Researcher: A tryptophan on a β-strand marks this site on Ten1, a CST complex subunit from Sordariomycetes. The target sequence is: MSRGPVPSQLHLLSNLPALSIGDKVRFLGCVISYSTSSACLSLAHLYPRDTNVTALVDVSLLLETLNSEQTRVGEYLNIIGYITAKKVLRDVKLSSREEVQVSVQAIALWSTGSMDLQKYERILDPPKSGG

The starting minibinder, 81 residues long, is: SDFEILRLAMKVSNSKSKKIRKEFLEKFKEEFDPDSEKFKAVYSAVESYENLLNGEVSEETEEKVKEAGNKVLDIFFSNFF

Modelled complex:
Amino acid sequence: MSRGPVPSQLHLLSNLPALSIGDKVRFLGCVISYSTSSACLSLAHLYPRDTNVTALVDVSLLLETLNSEQTRVGEYLNIIGYITAKKVLRDVKLSSREEVQVSVQAIALWSTGSMDLQKYERILDPPKSGG
Amino acid sequence: SDFEILRLAMKVSNSKSKKIRKEFLEKFKEEFDPDSEKFKAVYSAVESYENLLNGEVSEETEEKVKEAGNKVLDIFFSNFF
Repeated sequence: MSRGPVPSQLHLLSNLPALSIGDKVRFLGCVISYSTSSACLSLAHLYPRDTNVTALVDVSLLLETLNSEQTRVGEYLNIIGYITAKKVLRDVKLSSREEVQVSVQAIALWSTGSMDLQKYERILDPPKSGG
Repeated sequence: SDFEILRLAMKVSNSKSKKIRKEFLEKFKEEFDPDSEKFKAVYSAVESYENLLNGEVSEETEEKVKEAGNKVLDIFFSNFF
């Protein structure tokens, strides 16, 4: 009989809006900001081109292990967590472009080290059609 | 609990402490089957990390040490969480 938790599914950050609230996910994201007052990292991975998704990652369960390198802008992080909310924002600059925020309750976080982002993106991107 | 093993795993990747790696492996043995291939893969990754941590410090080895620590978590989470 299975005794352990089910391994998380790896997704592009840009795919998170297509998933359901409560889904367990693993994704890669680059830190664009950190709020100590809310214990929340804002992560992005701008692939595919024209991606407008930001992950708001609650790290309140991880403060004991979180270090300053992991909150630095530009750092790439692996996240495992649960989707808790999705929100579509209108651009306040009168643009018609929508921005999507996906909230994630993190249960694990670690640095990527030296990662080949192009290989990561290729593995996770569906094949492009000839049509 | 699941939180304890996750907490210990993340401490392993962020710490050069042998005590923390030992604590993780002891908890890991308590909660998972040590004869499984998934368990052995994680154990081997921790040993590789340990070996690099015991070696000479240089710019090249520092990068390899970071990669090995991150590799422990990549393998652990790919197989168990």

How do they meet?

Modeller: Binder helix 1 lies against target Glu64, Thr65 and Ile107, while helix 4 crosses target Trp110 and Arg26. Every structure and binding effect here is computed, not measured. Each step is compared with the parent sequence, the best binder so far, and only improvements carry forward.

Researcher: With p.Arg7Met and p.Phe77Ile, would you call the binder stronger or weaker?

Modeller: Weaker, by prediction. Binder Arg7 forms a salt bridge with target Glu64, and Phe77 rests against target Ile80, Ala108 and Trp110. The variant cannot be placed reliably; losing either the charge or the ring could explain it.

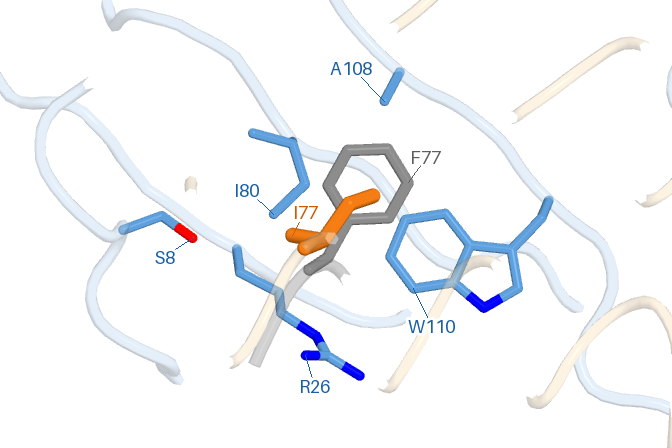
Binder p.Phe77Ile near target Ile80, Ala108 and Trp110, with the old side chain gray, the new orange and target residues blue. Each close-up shows one of several predicted models, with close polar atoms joined by dashes; a bond that most other predictions lack is treated as absent in the text.

Researcher: Any binding penalty from p.Leu6Ala with p.Phe77Trp?

Modeller: Yes, a predicted penalty, with no dependable pose. Alanine may fall short of target Ile107, which Leu6 touches, while tryptophan may crowd the space Phe77 fills.

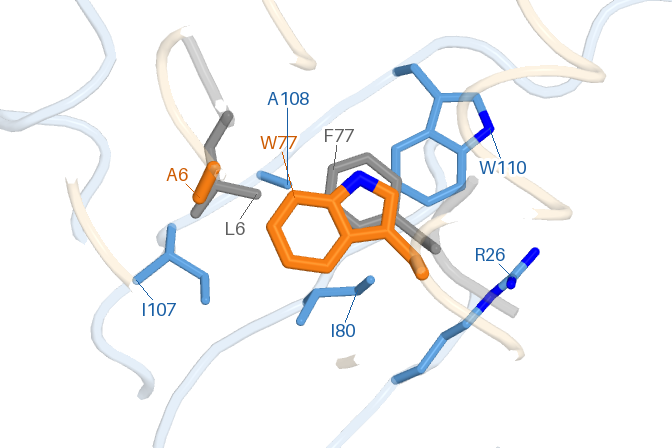
Binder p.Leu6Ala and p.Phe77Trp near target Ile80, Ile107 and Trp110.

Researcher: Up, down or flat: how do p.Lys11Asn and p.Leu73Ser affect binding?

Modeller: Down, as modelled, and the placement is uncertain. Asparagine cannot keep Lys11's salt bridge to target Glu64, and serine offers little to replace Leu73's hydrophobic contact with target Trp110.

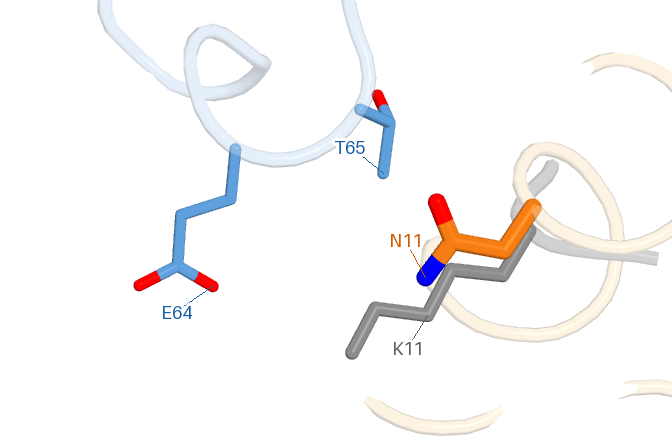
Binder p.Lys11Asn beside target Glu64 and Thr65.

Researcher: Assume p.Asn70Ile and p.Ser78Thr are introduced. Is binding predicted to drop?

Modeller: No, it's predicted to rise, and both enter the parent sequence. Binder Asn70 hydrogen-bonds to the backbone of target Ser111; Ile70 gives that up but lies against both Ser111 and Thr112. Thr78 keeps serine's hydrogen bond to target Arg26. Binder Glu67 gains a bond to target Ser114's backbone, while binder Asp74 loses its salt bridge to Arg26. Broader packing plausibly outweighs the losses, though neither substitution is isolated.

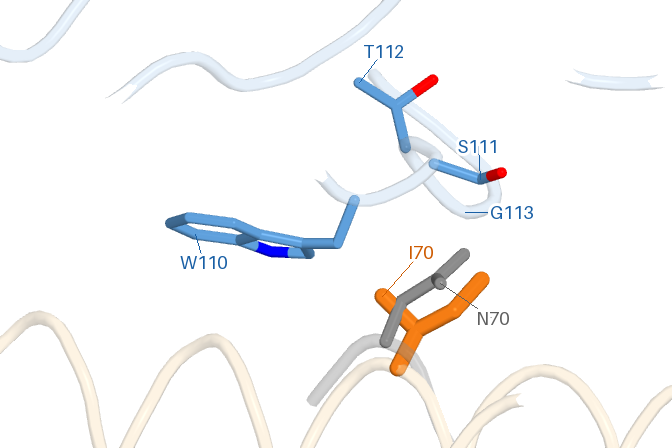
Binder p.Asn70Ile beside target Ser111 and Thr112.

Researcher: Would p.Asp2Glu with p.Ile70Thr make a stronger or weaker binder?

Modeller: A weaker one, computationally. Neither acid at binder position 2 holds a steady contact. Thr70 still touches target Thr112 but leaves Ser111. Binder Asp74 regains its salt bridge, yet binder Lys11 and Asn14 lose their links to target Glu64 and Thr65, respectively. The smaller side chain at 70 may seat the binder less well.

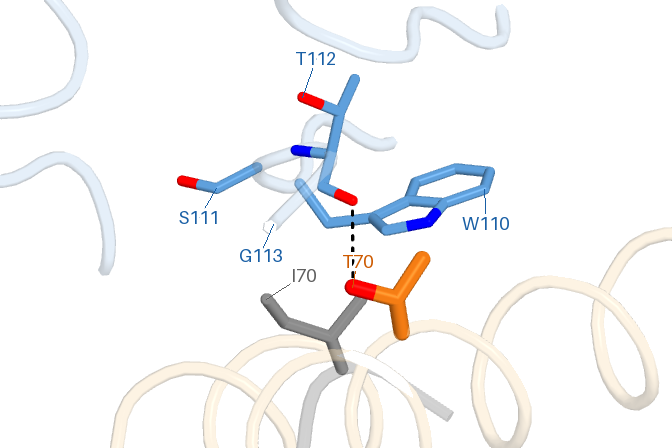
Binder p.Ile70Thr beside target Ser111 and Thr112.

Researcher: Is there a penalty for p.Phe77Ile with p.Thr78Ser?

Modeller: Yes, a large predicted one, without a reliable pose. Serine at 78 already bonds to target Arg26 in the starting design, so suspicion falls mainly on removing the ring that meets target Trp110.

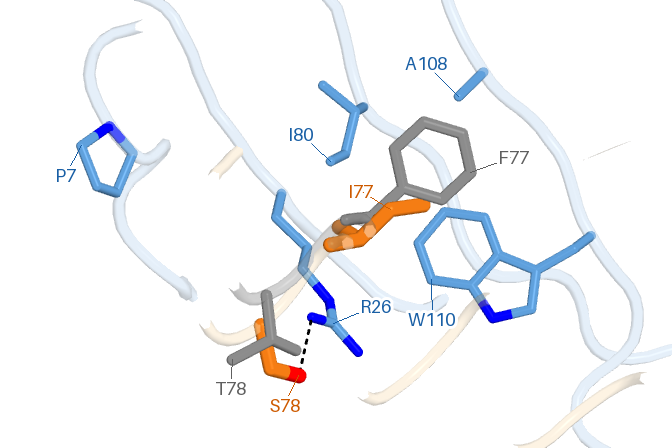
Binder p.Phe77Ile and p.Thr78Ser near target Arg26, Ile80 and Trp110.

Researcher: Up, down or flat for p.Phe77Leu with p.Thr78Tyr?

Modeller: Sharply down in the prediction, which settles on no clear arrangement. Leucine lacks Phe77's flat aromatic face, and tyrosine may be too long to reproduce Thr78's hydrogen bond to target Arg26.

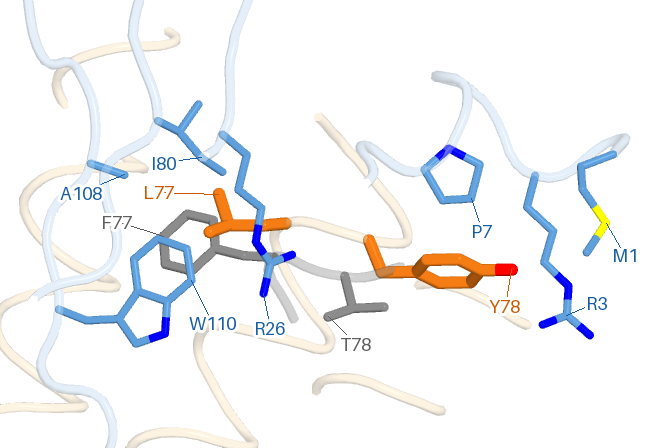
Binder p.Phe77Leu and p.Thr78Tyr near target Pro7, Arg26 and Trp110.

Researcher: Given p.Arg7His and p.Asp74Ile, is binding expected to drop?

Modeller: Yes, it's expected to drop steeply. Binder Arg7 pairs with target Glu64, and Asp74 hydrogen-bonds to target Trp110. The new contacts are unclear, but histidine is shorter and mostly neutral, and isoleucine's side chain cannot hydrogen-bond.

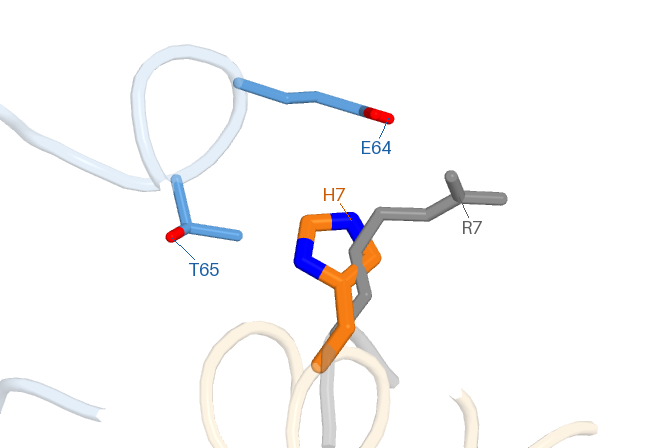
Binder p.Arg7His, overlaid on the parent's pose, near target Glu64 and Thr65.

Researcher: Stronger or weaker with p.Lys11Arg and p.Phe81Asn?

Modeller: Far weaker, as computed, with no trustworthy pose. Binder Lys11 pairs with target Glu64, and Phe81 bonds through its backbone to target Ser8 and Lys24. Both interactions could in principle survive, so the contacts don't explain this result.

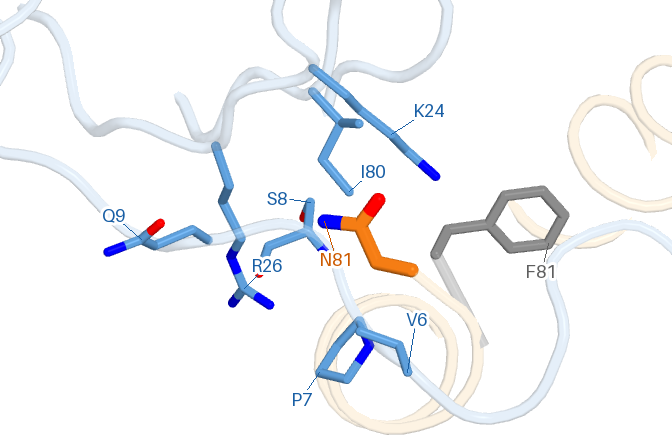
Binder p.Phe81Asn, overlaid on the parent's pose, near target Ser8 and Lys24.

Researcher: Do p.Lys11Leu and p.Phe77Leu carry a penalty?

Modeller: Yes, a heavy one is predicted, and the docking is uncertain. One leucine removes the charge facing target Glu64, the other the ring against target Trp110. Hydrophobicity alone seems insufficient for at least one of these positions.

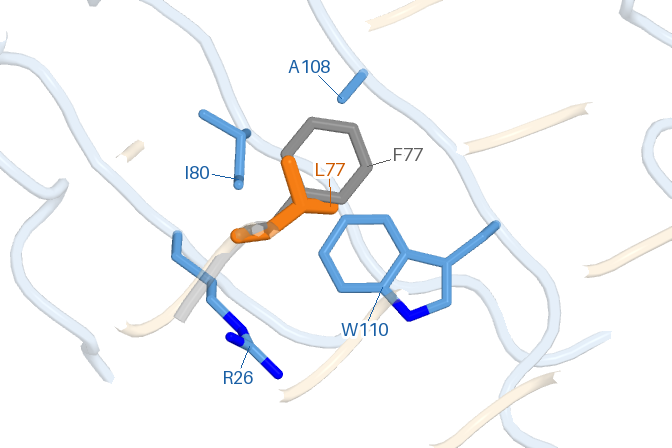
Binder p.Phe77Leu near target Ile80, Ala108 and Trp110.

Researcher: Does binding go up, down or stay flat with p.Phe3Leu and p.Phe32Asp?

Modeller: Down, in the model. Binder Phe3 leans on target Leu61 and Leu62, whereas leucine finds no lasting partner. Binder loop position 32 goes from no steady contact to grazing target Arg3, probably too little to compensate.

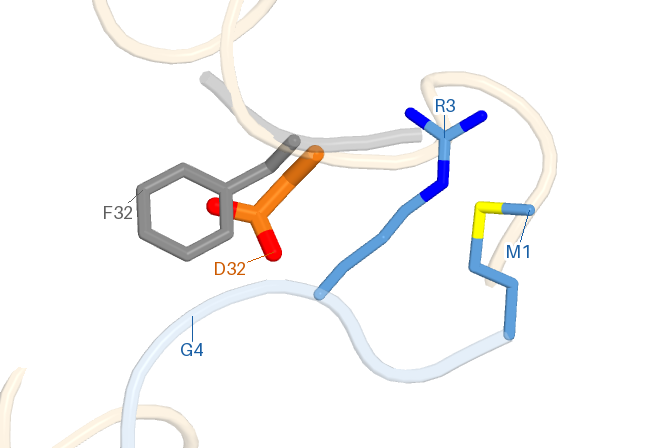
Binder p.Phe32Asp near target Met1, Arg3 and Gly4.

Researcher: Suppose p.Leu6Lys and p.Leu73Tyr go in. Does predicted binding fall?

Modeller: Yes, it's predicted to fall a long way, leaving no convincing pose. The two leucines cover target Ile107 and Trp110. Lysine would bring charge to a nonpolar surface, and tyrosine may be too bulky.

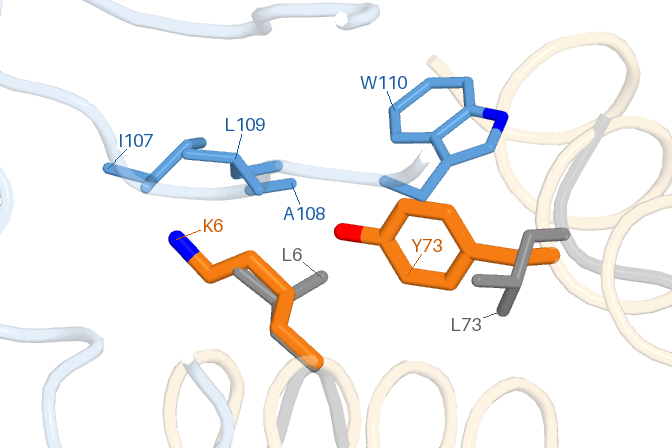
Binder p.Leu6Lys and p.Leu73Tyr, overlaid on the parent's pose, near target Ile107 and Trp110.

Researcher: Would you call p.Leu6Glu with p.Phe77Ser stronger or weaker?

Modeller: Much weaker, by prediction, with the geometry unresolved. Both put polar groups where hydrophobic side chains meet the target strand running from Ile107 to Trp110, probably undermining both helices' packing.

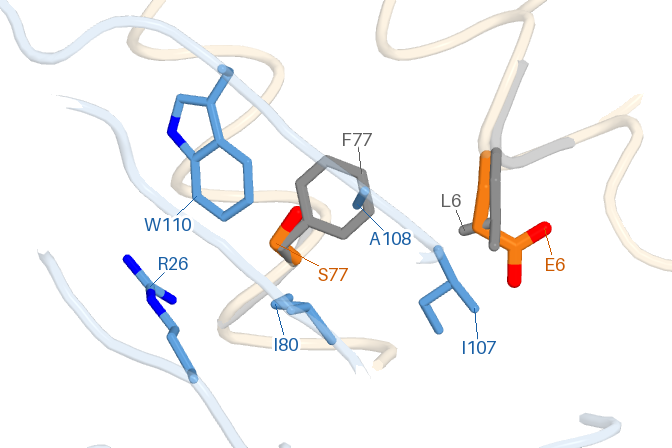
Binder p.Leu6Glu and p.Phe77Ser, overlaid on the parent's pose, near target Ile107, Ala108 and Trp110.

Researcher: Any penalty from p.Asp2Tyr and p.Phe80Tyr?

Modeller: None; it's a predicted bonus, and both join the parent sequence. Neither old residue has a steady target contact. Binder Tyr2 now rests on target Gly4 and Pro5, while Tyr80 only brushes target Pro5, Val6 and Pro7. Aromatic rings suit proline and glycine's exposed backbone, so the pair may help by extending the interface along this loop.

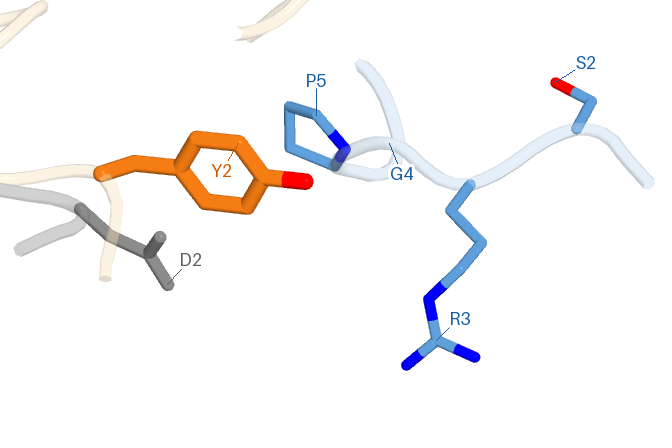
Binder p.Asp2Tyr beside target Gly4 and Pro5.

Researcher: Up, down or flat with p.Lys11Gln and p.Asp74Met?

Modeller: Far down, as modelled, with no secure placement. Glutamine lacks Lys11's charge for target Glu64, and methionine is a poor substitute for Asp74 as a hydrogen-bond acceptor for target Trp110.

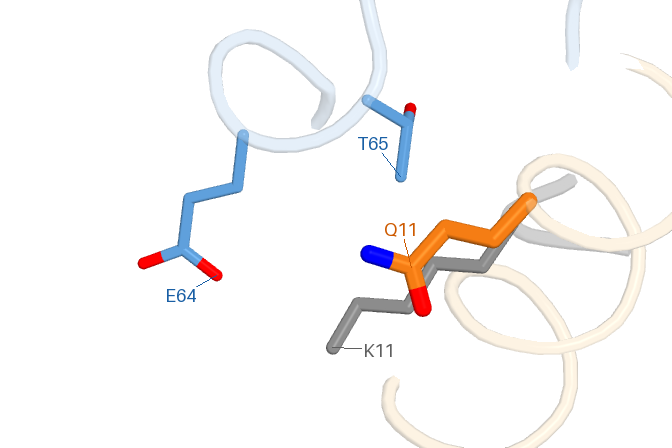
Binder p.Lys11Gln beside target Glu64 and Thr65.

Researcher: Assume p.Glu67Lys and p.Leu73Phe. Is a drop predicted?

Modeller: Yes, a large drop is predicted, and the new contacts can't be trusted. Binder Glu67 hydrogen-bonds to target Ser114's backbone and side chain, and lysine cannot accept such bonds. Phenylalanine may also fit target Trp110 less well than Leu73 does.

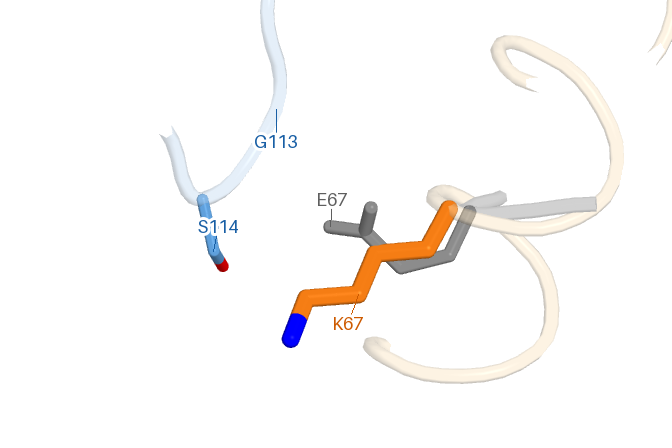
Binder p.Glu67Lys beside target Gly113 and Ser114.

Researcher: With p.Leu73Arg and p.Asp74Glu, is the binder stronger or weaker?

Modeller: Far weaker, by prediction, and its position on the target is in doubt. Both old residues meet target Trp110, Leu73 through packing and Asp74 through a hydrogen bond. Arginine puts a long, charged chain at a hydrophobic contact, and glutamate's extra carbon may push the acid out of bonding position.

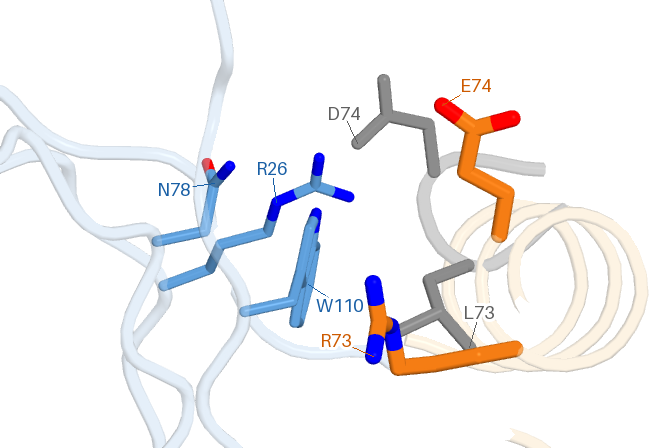
Binder p.Leu73Arg and p.Asp74Glu near target Arg26, Asn78 and Trp110.

Researcher: Any binding penalty from p.Leu6Ile with p.Arg7Lys?

Modeller: None; a gain is predicted, so both are kept. Binder Ile6 retains leucine's contact with target Ile107 and adds Ala108. Lys7 merely skims target Glu64 and Thr65, giving up arginine's salt bridge, and binder Met10 leaves target Leu62. A better fit along the strand may outweigh these losses, though the two substitutions' effects can't be separated.

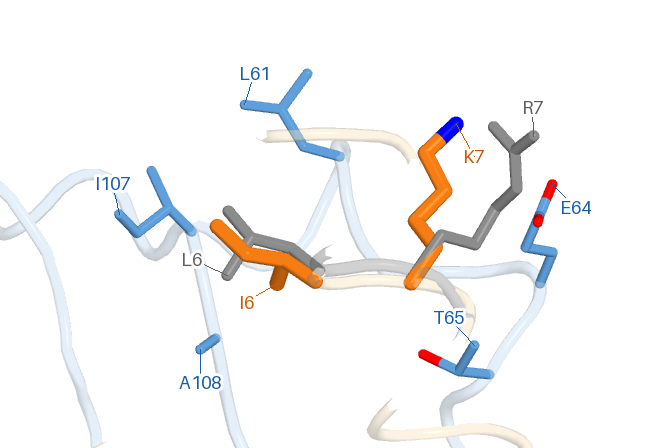
Binder p.Leu6Ile and p.Arg7Lys near target Glu64, Thr65, Ile107 and Ala108.

Researcher: Which design is best overall?

Modeller: The one carrying p.Asp2Tyr, p.Leu6Ile, p.Arg7Lys, p.Asn70Ile, p.Ser78Thr and p.Phe80Tyr. It is predicted to bind far better than the starting design, with a confidently modelled interface. Its sequence is: SYFEIIKLAMKVSNSKSKKIRKEFLEKFKEEFDPDSEKFKAVYSAVESYENLLNGEVSEETEEKVKEAGIKVLDIFFTNYF

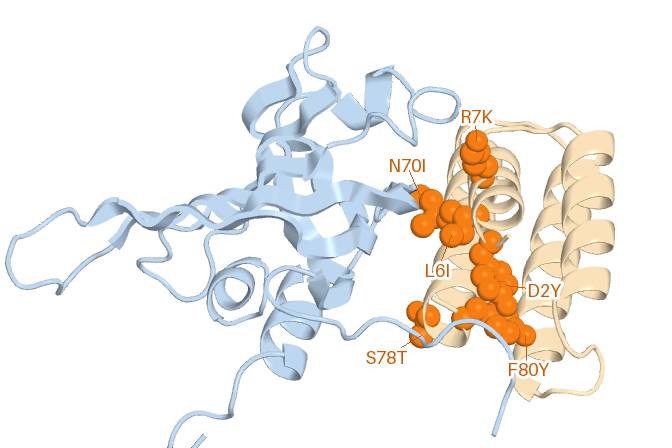
The whole final complex, with the target pale blue, the binder pale orange and side chains that differ from the start as orange spheres.

Researcher: What does this target want from a binder?

Modeller: The predictions favor well-fitted hydrophobic cover from target Ile107 to Thr112. The binder supplies branched aliphatic side chains at Ile6, Ile70 and Leu73, a flexible one at Met10, and Phe77's ring against target Ile80, Ala108 and Trp110. Binder aromatics such as Tyr2 and Phe81 extend the packing to target Pro5.

Around that core they favor polar partners: binder Lys11's positive charge for target Glu64, and hydrogen bonds from binder Asn14, Glu67, Asp74 and Thr78 to target Thr65, Ser114, Trp110 and Arg26, respectively. Binder Phe81's backbone holds target Ser8 and Lys24, while the salt bridge from binder position 7 appears dispensable.

They disfavor small or charged residues at binder position 6, and every replacement tried for Lys11, Leu73, Asp74 or Phe77, even similar ones. Because the substitutions come in pairs, each single-position preference remains an inference.